Target, a DUF5405 domain-containing protein from Morganellaceae: MTLDPKDGVYISGTAFAIQRHVDEDSKAVQWRLLQINKLARCYELVCCHSDPWLLAIELTSYHVNRVKGKGIKSLDVYRQTVDVISRRCETAINALRPETLGGALNV
Starting nanobody, the first baseline, numbered sequentially like the target: EVQLQASGGGLVQAGGSLRLSCAASRSLFDFVIMGWYRQAPGKQRELVASILSDGDTDYPDSVKGRFAISRDNAENTVYLQMNSLKPEDTAVYYCNTWGDYGRDFWGQGTQVTVSS

Modelled complex:
């Protein structure tokens, strides 16, 4: 799938994006974690939740496990990884909330 | 809006090496995929190396072990190191970025010619 700037934000320095999808019929909000498939040049759904902070947990866990898979055994590196990834997720989630987009809505 | 300037091509003897450079007009952190493609006369453009924003690389079997893609975020530049070159590697080489919400950007080609 292709990322749409109206409802999706790429997470800089990662292979992931977050999408806030609103179902056309039910108006239910679904937050989606997407991962790039570099060969197909598309985003693929990894998981979705009604609570976007669960996506931040998923992505943070992924990156800590990736550091561990490289053989790095440092609590300081793990803590730094959590801080960087969680802040980037927070920025992306906040950019997609209707109240954060309210500047255009306050016209 | 994105400009990519590829350079480093030329004539080299079989078994030789070349390093291609692709300078980007903006930060490499804005791109998800960066890559090198090549096109020989009468053939389709084919991928020869890709690097994802997290550092993962991929190569087709035809160049695996001989070509290496890398990037320098401080210089906004992507490189292709080509070793053990063969006449079959003769082509125009293009750099490419993907990630502006699914949009491709292409550089001008640089000619690589490998003589036997």
């Amino acid at each position: 799938m292709t990322l749409d700037p109206k409802d999706g934000v790429y997470i800089s320095g990662t292979a992931f994006a977050i999408q806030r999808h609103v179902d056309e019929d039910s108006k239910a909000v679904q937050w989606r974690l997407l991962q790039i498939n570099k060969l197909a040049r598309c985003y693929e759904l990894v998981c979705c939740h009604s609570d976007p902070w669960l996506l931040a947990i998923e992505l943070t866990s992924y990156h800590v496990n990736r550091v561990k898979g490289k053989g790095i055994k440092s609590l300081d590196v793990y803590r730094q990884t959590v801080d960087v990834i969680s802040r980037r997720c927070e920025t992306a989630i906040n950019a997609l909330r209707p109240e954060t987009l309210g500047g255009a809505l306050n016209v | 809006e994105v400009q990519l300037q590829a350079s480093g091509g030329g004539l080299v003897q079989a078994g030789g090496s070349l390093r291609l450079s692709c300078a980007a007009s903006r930060s490499l952190f804005d791109f998800v995929i960066m890559g090198w493609y090549r096109q020989a006369p009468g053939k389709q453009r084919e991928l020869v190396a890709s690097i994802l924003s997290d550092g993962d690389t991929d190569y087709p079997d035809s160049v695996k072990g001989r070509f290496a893609i890398s990037r320098d975020n401080a210089e906004n530049t992507v490189y292709l190191q080509m070793n053990s070159l063969k006449p079959e590697d003769t082509a125009v080489y293009y750099c490419n970025t993907w990630g502006d919400y699914g949009r491709d950007f292409w550089g001008q080609g640089t000619q690589v010619t490998v003589s036997s």

The structures and binding effects described here all come from structure-based prediction; none has been measured.

## Candidate 1: D100S

Q: Asp100 sits in the binder's CDR3. What happens when it becomes Ser?

A: The candidate ranks far higher than the baseline and replaces it. Asp100 has no lasting contact with the target. Ser100 rests against the target's Tyr10, and its backbone hydrogen-bonds to the target's Tyr43. The binder's Leu52 loses its contact with target Ile36, evidently a price worth paying. A likely reason is that Ser is small and uncharged, so it settles more easily beside an aromatic ring.

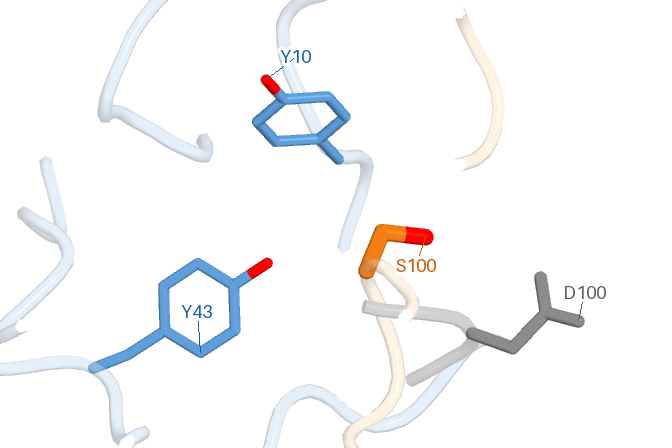
The D100S swap with the target's Tyr10 and Tyr43, the old side chain in gray, the new one in orange and target residues in blue. Throughout, dashed lines are the polar contacts of just the one model drawn; some don't hold up in repeat predictions, and the text doesn't count them.

## Candidate 2: I33V

Q: In CDR1, Ile33 is trimmed to Val, a slightly smaller side chain of the same greasy kind. Does the difference matter?

A: Predicted binding is far weaker, and the baseline stays. Ile33 lies along the target's Lys38, whereas Val33 just grazes target Ile36. The shift spreads: Ser100 loses both its contact with Tyr10 and its backbone hydrogen bond to Tyr43, and Asp54 loses its backbone hydrogen bond to target Arg66. New contacts from Leu52, Trp98 and Gly99 don't make up for this. Val is probably too short to fill the space Ile33 occupies.

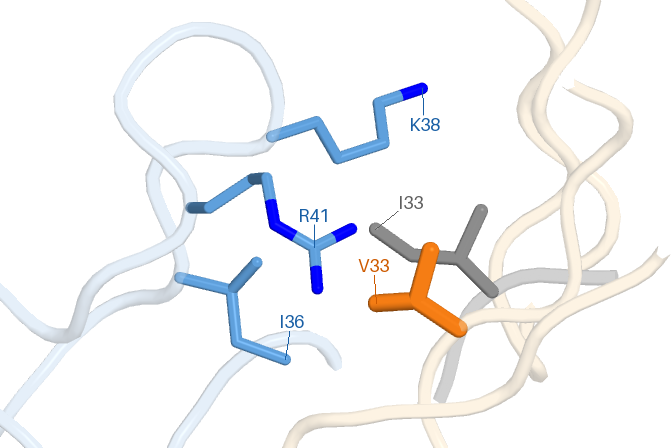
The I33V swap beside the target's Ile36, Lys38 and Arg41.

## Candidate 3: S53N/D56L

Q: Two CDR2 residues change together: Ser53 becomes the larger Asn, and the acidic Asp56 becomes the greasy Leu. How does the pair fare?

A: It is inferior by the score, so neither swap is kept. Asn53 still hydrogen-bonds to the target's Tyr10, and its bond to the target backbone moves from Thr14 to Gly13. The change at 56 is starker: Asp56 forms a salt bridge with target Lys38, and Leu56 hardly meets that residue. Losing a negative charge opposite a lysine is a plausible cause, though the two swaps are not tested apart.

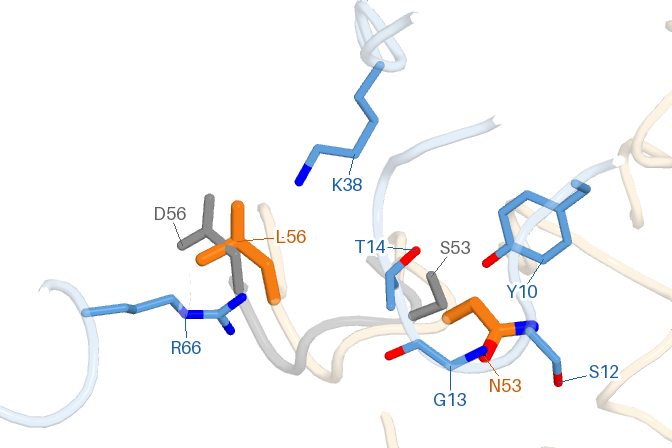
The S53N and D56L swaps near the target's Tyr10, Gly13, Thr14 and Lys38.

## Candidate 4: W98F/G99T/S100R

Q: Three neighbors in CDR3 change at once: Trp98 to Phe, Gly99 to Thr and Ser100 to Arg. Can the loop take it?

A: This candidate ranks far lower, and the baseline stands. In the baseline, Trp98 covers the target's Ile36, Arg41, Cys42 and Tyr43, while Ser100 touches Tyr10 and bonds through its backbone to Tyr43. For the new trio the model offers no placement it trusts, so there are no new contacts to compare. Bulky, charged Arg in place of small Ser may be part of the trouble, but the blame can't be divided.

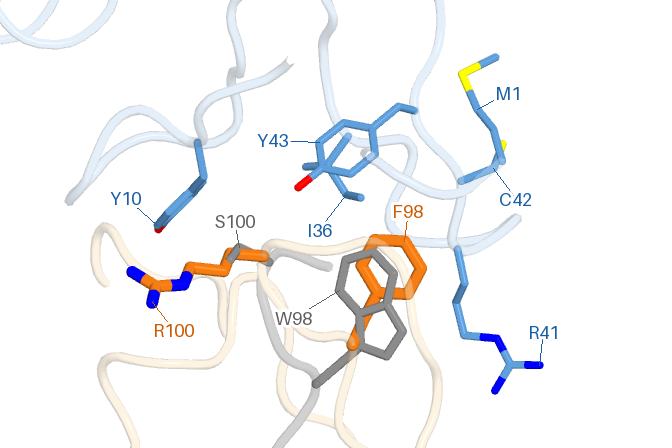
The W98F and S100R swaps near the target's Tyr10, Ile36, Arg41 and Tyr43.

## Candidate 5: F29D/S53G

Q: Phe29 in CDR1 becomes Asp, and Ser53 in CDR2 becomes Gly, which has no side chain. What does the pair do?

A: Predicted binding is stronger, and both swaps join the baseline. Phe29 merely brushes the target's Tyr10 and Ser12; Asp29 hydrogen-bonds to Ser12 through both its backbone and its side chain. Gly53 gives up the hydrogen bonds Ser53 made to Tyr10 and to the backbone of Thr14, keeping only light contact there. The polar Asp may suit the polar Ser12, but the gain belongs to the pair.

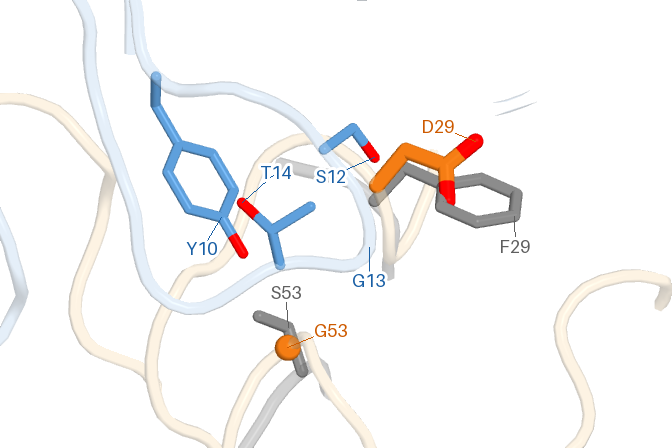
The F29D and S53G swaps near the target's Tyr10, Ser12, Gly13 and Thr14.

## Candidate 6: S100I

Q: Ser100 in CDR3 lies against an aromatic ring. Would the greasier Ile do better there?

A: It ranks lower, and Ser100 stays. Ile100 keeps both of the contacts Ser100 makes, to the target's Tyr10 and, through the backbone, to Tyr43. What disappears is next door: the side chain of Tyr101 no longer hydrogen-bonds to the backbone of target Gly8. Ile's extra bulk may disturb the loop, but the contacts alone don't settle the matter.

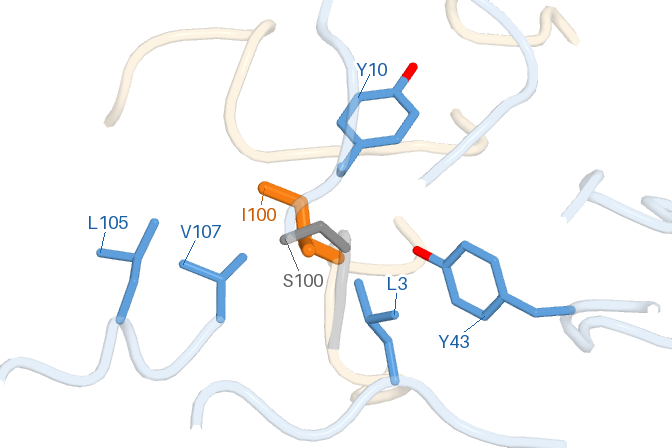
The S100I swap beside the target's Tyr10 and Tyr43.

## Candidate 7: Y101F/R103E

Q: Two more CDR3 swaps: Tyr101 loses its hydroxyl by becoming Phe, and Arg103 reverses its charge by becoming Glu. What changes?

A: Practically nothing; the candidate ranks level with the baseline, which is kept as it was. Phe101 holds the same place against the target's Leu3, Asp4 and Pro5, but without the hydroxyl it can't make Tyr101's hydrogen bond to the backbone of Gly8. Position 103 has no lasting target contact before or after. The aromatic ring probably matters more than the hydroxyl, unless the two swaps offset each other.

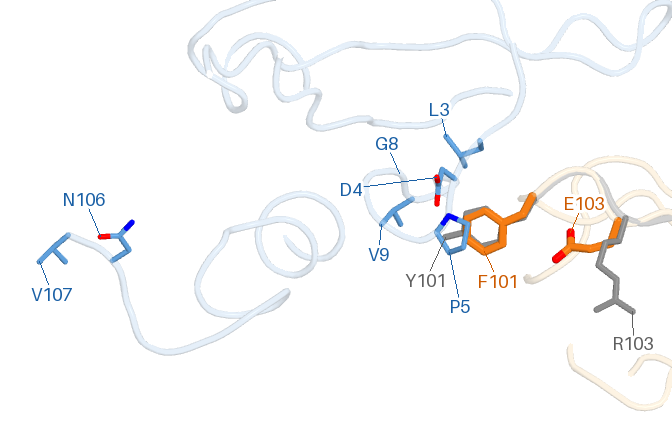
The Y101F and R103E swaps near the target's Leu3, Asp4, Pro5 and Gly8.

## Candidate 8: W98L/Y101F/R103E

Q: The same two swaps return, joined by a third: Trp98, the large aromatic in CDR3, becomes Leu. Does the addition matter?

A: This candidate is superior by the score, and all three swaps enter the baseline. Since Y101F/R103E alone leaves the ranking level, the gain points to W98L, at least in this company. That is striking, because Trp98 touches the target's Ile36, Arg41, Cys42 and Tyr43, while Leu98 keeps only Arg41. In exchange, the binder's Ile33 now lies against Arg41 too. Perhaps the smaller side chain leaves Ile33 more room.

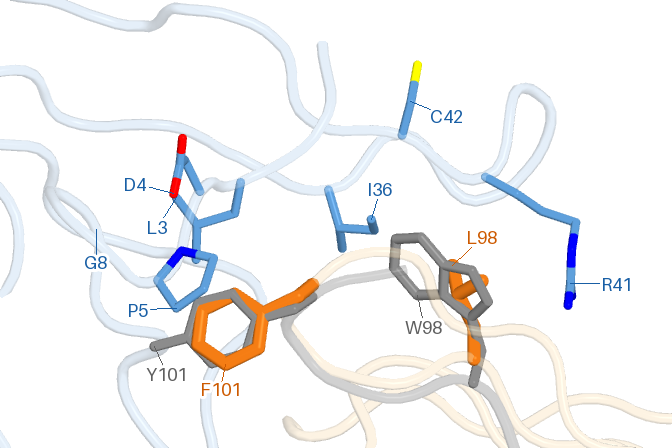
The W98L and Y101F swaps near the target's Leu3, Pro5, Ile36 and Arg41.

## Candidate 9: V32L

Q: Val32 in CDR1 faces greasy and aromatic target residues. Is the larger Leu an improvement?

A: No, predicted binding is weaker and Val32 remains. Leu32 keeps Val32's contacts with the target's Tyr10 and Ile36 and adds Tyr43, yet Ile33 beside it loses Arg41. The extra size probably crowds the neighboring residue.

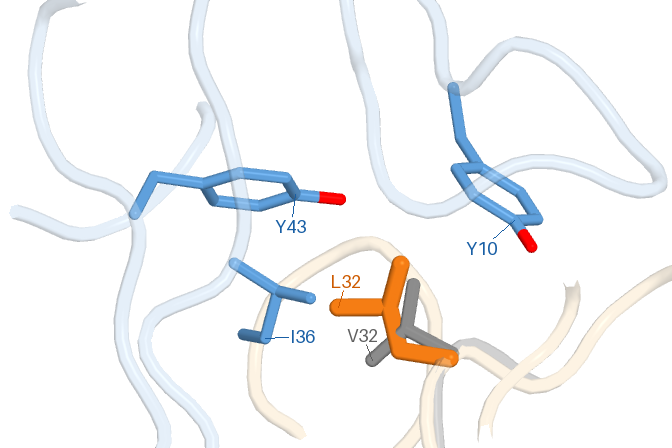
The V32L swap beside the target's Tyr10, Ile36 and Tyr43.

## Candidate 10: D29F/F31L/F101Y

Q: Positions 29 and 101 return to their original Phe and Tyr, while Phe31 in CDR1 becomes Leu. Where does that leave the design?

A: It ranks lower, so the baseline is unchanged. Tyr101 regains its side-chain hydrogen bond to the backbone of the target's Gly8 and keeps Leu3, Asp4 and Pro5. Phe29 retains the backbone hydrogen bond to Ser12 that Asp29 makes, and position 31 just skims Tyr10 either way. The listed contacts therefore don't explain the loss, and no single swap can be blamed.

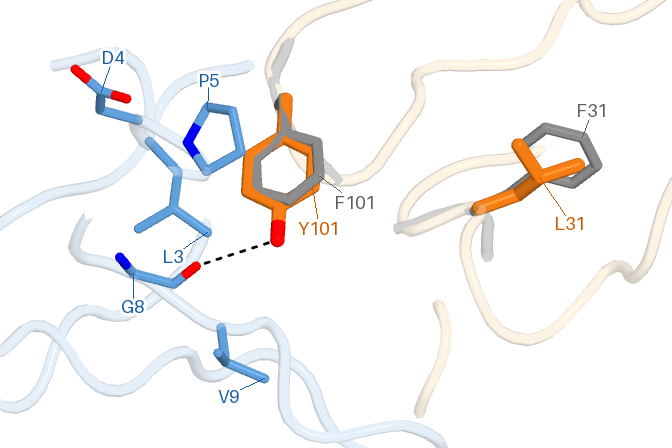
The F31L and F101Y swaps near the target's Leu3, Asp4, Pro5 and Gly8.

## Candidate 11: L98F

Q: Leu98 in CDR3 becomes Phe, bringing an aromatic ring back to this position. Is it welcome?

A: The candidate is inferior by the score, and Leu98 stays. Phe98 holds on to the target's Arg41 and adds Ile36, but Ile33 again loses its own contact with Arg41. A bulkier side chain at 98 may come at its neighbor's expense.

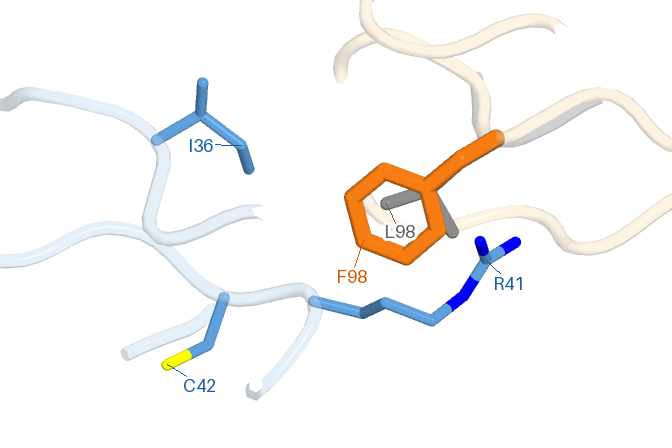
The L98F swap beside the target's Ile36 and Arg41.

## Candidate 12: G53V/T57Y/D58G

Q: Three CDR2 positions change: Gly53 gains a branched side chain as Val, Thr57 becomes the large Tyr, and Asp58 is stripped to Gly. Does the loop cope?

A: Predicted binding is far weaker, and nothing is carried forward. In the baseline, Gly53 lightly touches the target's Tyr10, Gly13 and Thr14, Thr57 skims Lys38, and Asp58 rests against Lys38. The model can't place the altered residues reliably. Removing a negative charge near Lys38 may hurt, but so may the added bulk.

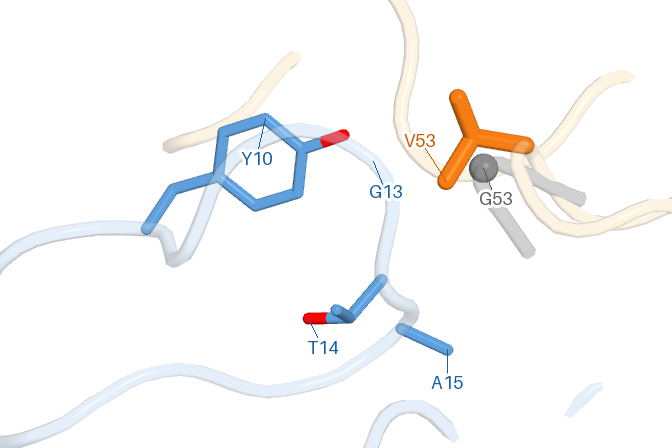
The G53V swap near the target's Tyr10, Gly13 and Thr14.

## Candidate 13: V32A

Q: Leu has been tried at position 32 in CDR1. What about the smaller Ala?

A: It ranks lower than the baseline, so Val32 stays. Ala32 still meets the target's Tyr10 and Ile36, the same two residues as Val32. With less greasy surface, it probably covers them less well.

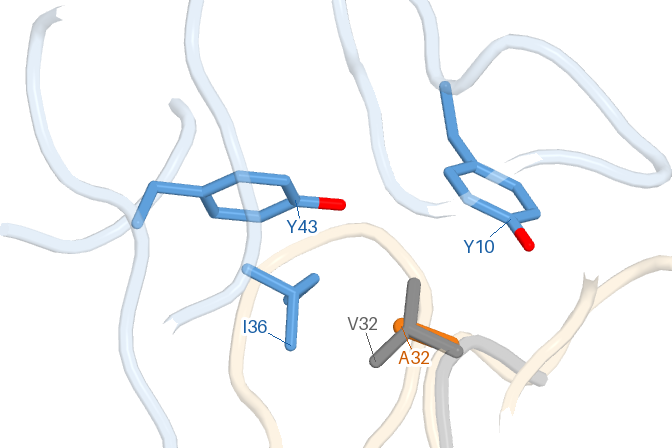
The V32A swap beside the target's Tyr10, Ile36 and Tyr43.

## Candidate 14: I33E/T97I

Q: Ile33 in CDR1 becomes the acidic Glu, near basic target residues, and Thr97 in CDR3 becomes Ile. Does the new charge pay off?

A: Far from it: the candidate ranks far lower, and both swaps are dropped. Glu33 does form a salt bridge with the target's Arg41, but it gives up Ile33's contacts with Ile36 and Lys38. Asp56 also loses its salt bridge with Lys38. Thr97's faint touch on Arg41 vanishes as well. A charged side chain is probably a poor match for greasy Ile36, though T97I may share the blame.

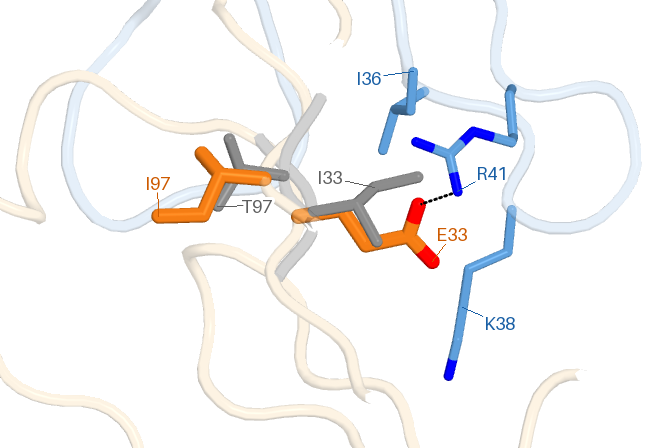
The I33E and T97I swaps near the target's Ile36, Lys38 and Arg41.

## Candidate 15: I33F/D58G

Q: Ile33 now becomes the larger, aromatic Phe, while Asp58 in CDR2 becomes Gly. Does size help at 33?

A: Predicted binding is far weaker, and the baseline holds. Phe33 keeps the target's Lys38 but loses Ile36 and Arg41, and Gly58 has little left to offer Lys38. New contacts appear elsewhere, from Val32 to Tyr43, Leu52 to Ala15 and the backbone of Phe101 to that of Leu3, without rescuing the design. Phe may be too large for this spot, but the loss of Asp58's charge is tangled up with it.

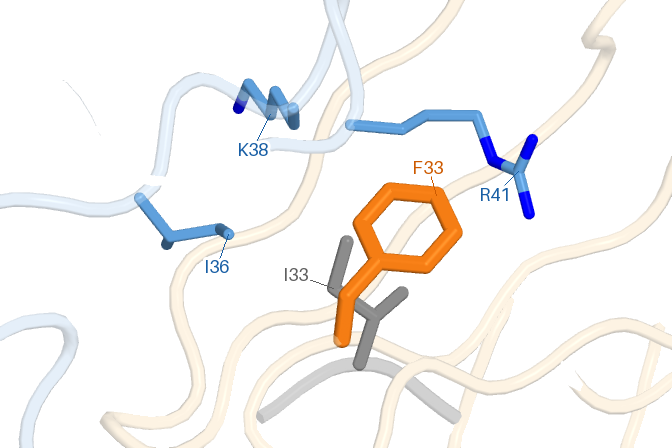
The I33F swap beside the target's Ile36, Lys38 and Arg41.

## Candidate 16: D29S/D58S/L98I

Q: Two acidic residues, Asp29 and Asp58, become Ser, and Leu98 becomes its close relative Ile. Are these gentle changes tolerated?

A: They are not; the trio is far inferior by the score. Ser29 keeps the backbone hydrogen bond to the target's Ser12, Ser58 gains a hydrogen bond to Lys38, and Ile98 still meets Arg41. The losses lie elsewhere: Ile33 leaves Arg41, Asp54 loses its backbone hydrogen bond to Arg66, and Phe101 leaves Asp4. Removing two negative charges may matter, but the swaps can't be separated.

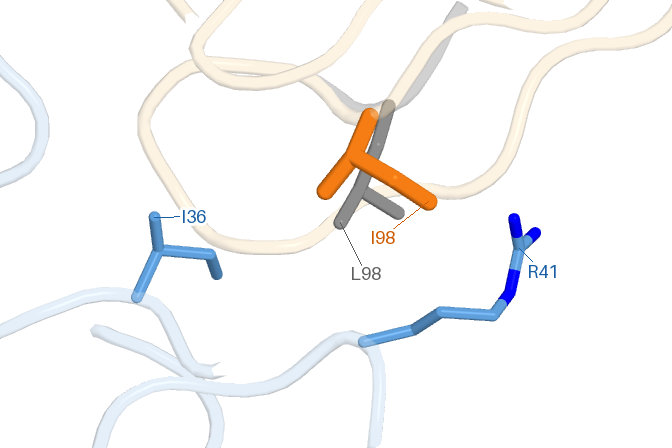
The L98I swap beside the target's Ile36 and Arg41.

## Candidate 17: D56Y/D58Q/T97Y

Q: Asp56 and Asp58 in CDR2 become Tyr and Gln, and Thr97 in CDR3 becomes Tyr. Can the interface spare both acids?

A: The candidate ranks far lower, and the baseline is kept. Asp56 forms a salt bridge with the target's Lys38, and Asp58 lies against the same lysine. Neither replacement carries a charge. That fits the drop, but the model finds no dependable arrangement for the new residues, and T97Y adds bulk near Arg41.

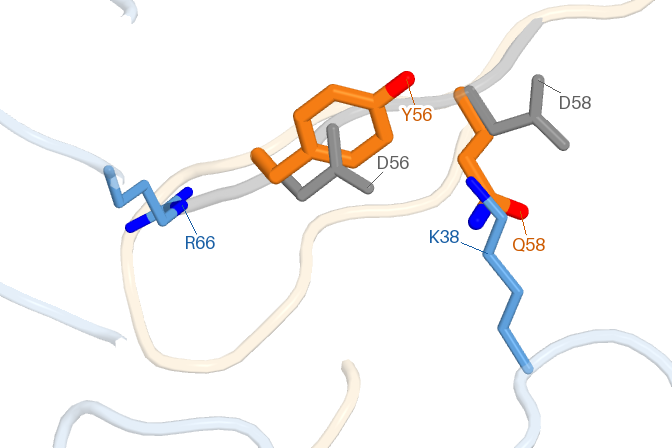
The D56Y and D58Q swaps laid onto the earlier design's pose, with the target's Lys38 and Arg66.

## Candidate 18: F31H/D58A/F101L

Q: Phe31 becomes His, Asp58 becomes Ala, and Phe101 in CDR3 becomes the non-aromatic Leu. How does this trio do?

A: Predicted binding is far weaker, and the baseline stands. Phe101 covers the target's Leu3, Asp4 and Pro5, Asp58 rests on Lys38, and Phe31 makes only slight contact with Tyr10. The new side chains have no reliable placement. Losing the ring at 101 or the charge at 58 could each contribute.

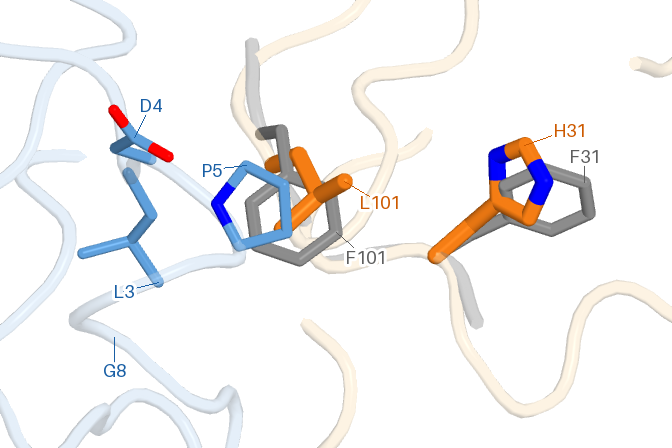
The F31H and F101L swaps near the target's Leu3, Asp4, Pro5 and Gly8.

## The best design

The best design is the baseline set by candidate 8. It carries F29D, S53G, W98L, D100S, Y101F and R103E, and it ranks far higher than the starting nanobody.

Final design: EVQLQASGGGLVQAGGSLRLSCAASRSLDDFVIMGWYRQAPGKQRELVASILGDGDTDYPDSVKGRFAISRDNAENTVYLQMNSLKPEDTAVYYCNTLGSFGEDFWGQGTQVTVSS

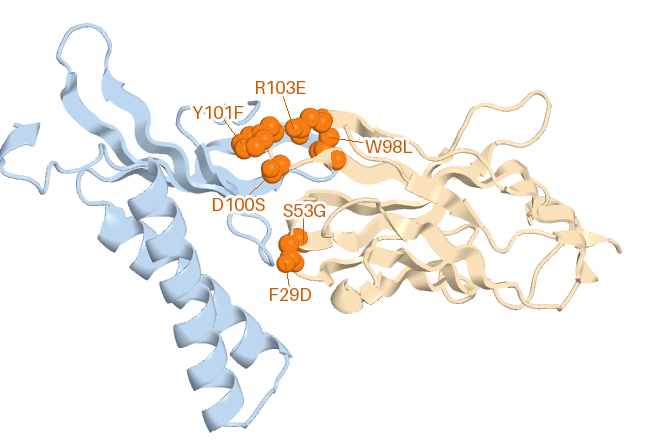
The whole final complex, with the target in pale blue, the binder in pale orange and the side chains that differ from the start as orange spheres.

## What this target wants from a binder

The predictions favor a compact, greasy center. At 32, Val outranks both Leu and Ala, each tested alone. At 33, Ile suits the target's Ile36, Lys38 and Arg41; Val alone does far worse, and Glu and Phe also fail, though each came with another swap. At 98, Leu beats Phe directly and appears better than Trp, while Ile lost only in a mixed candidate.

Around this center, charge should match charge. The target's Lys38 seems to want Asp at 56 and 58: every candidate that removes either acid ranks lower, though always alongside other swaps. Asp54 and Asp104 form salt bridges with Arg66 and Arg41, and Asn96 hydrogen-bonds to Arg41; these three were never varied, so their worth is inferred from contacts alone.

At 100, small, polar Ser beside Tyr10 is favored over Asp and Ile. At 101, an aromatic ring covers Leu3, Asp4 and Pro5, with Tyr and Phe looking about equal. Asp29 and Gly53 are favored as a pair, with their separate shares unknown.

The things to avoid are extra bulk at 32 or 98, a charge at 33, and the loss of acids facing Lys38. A new contact is no guarantee either: several candidates gain one and still rank lower, often as a neighboring residue lets go.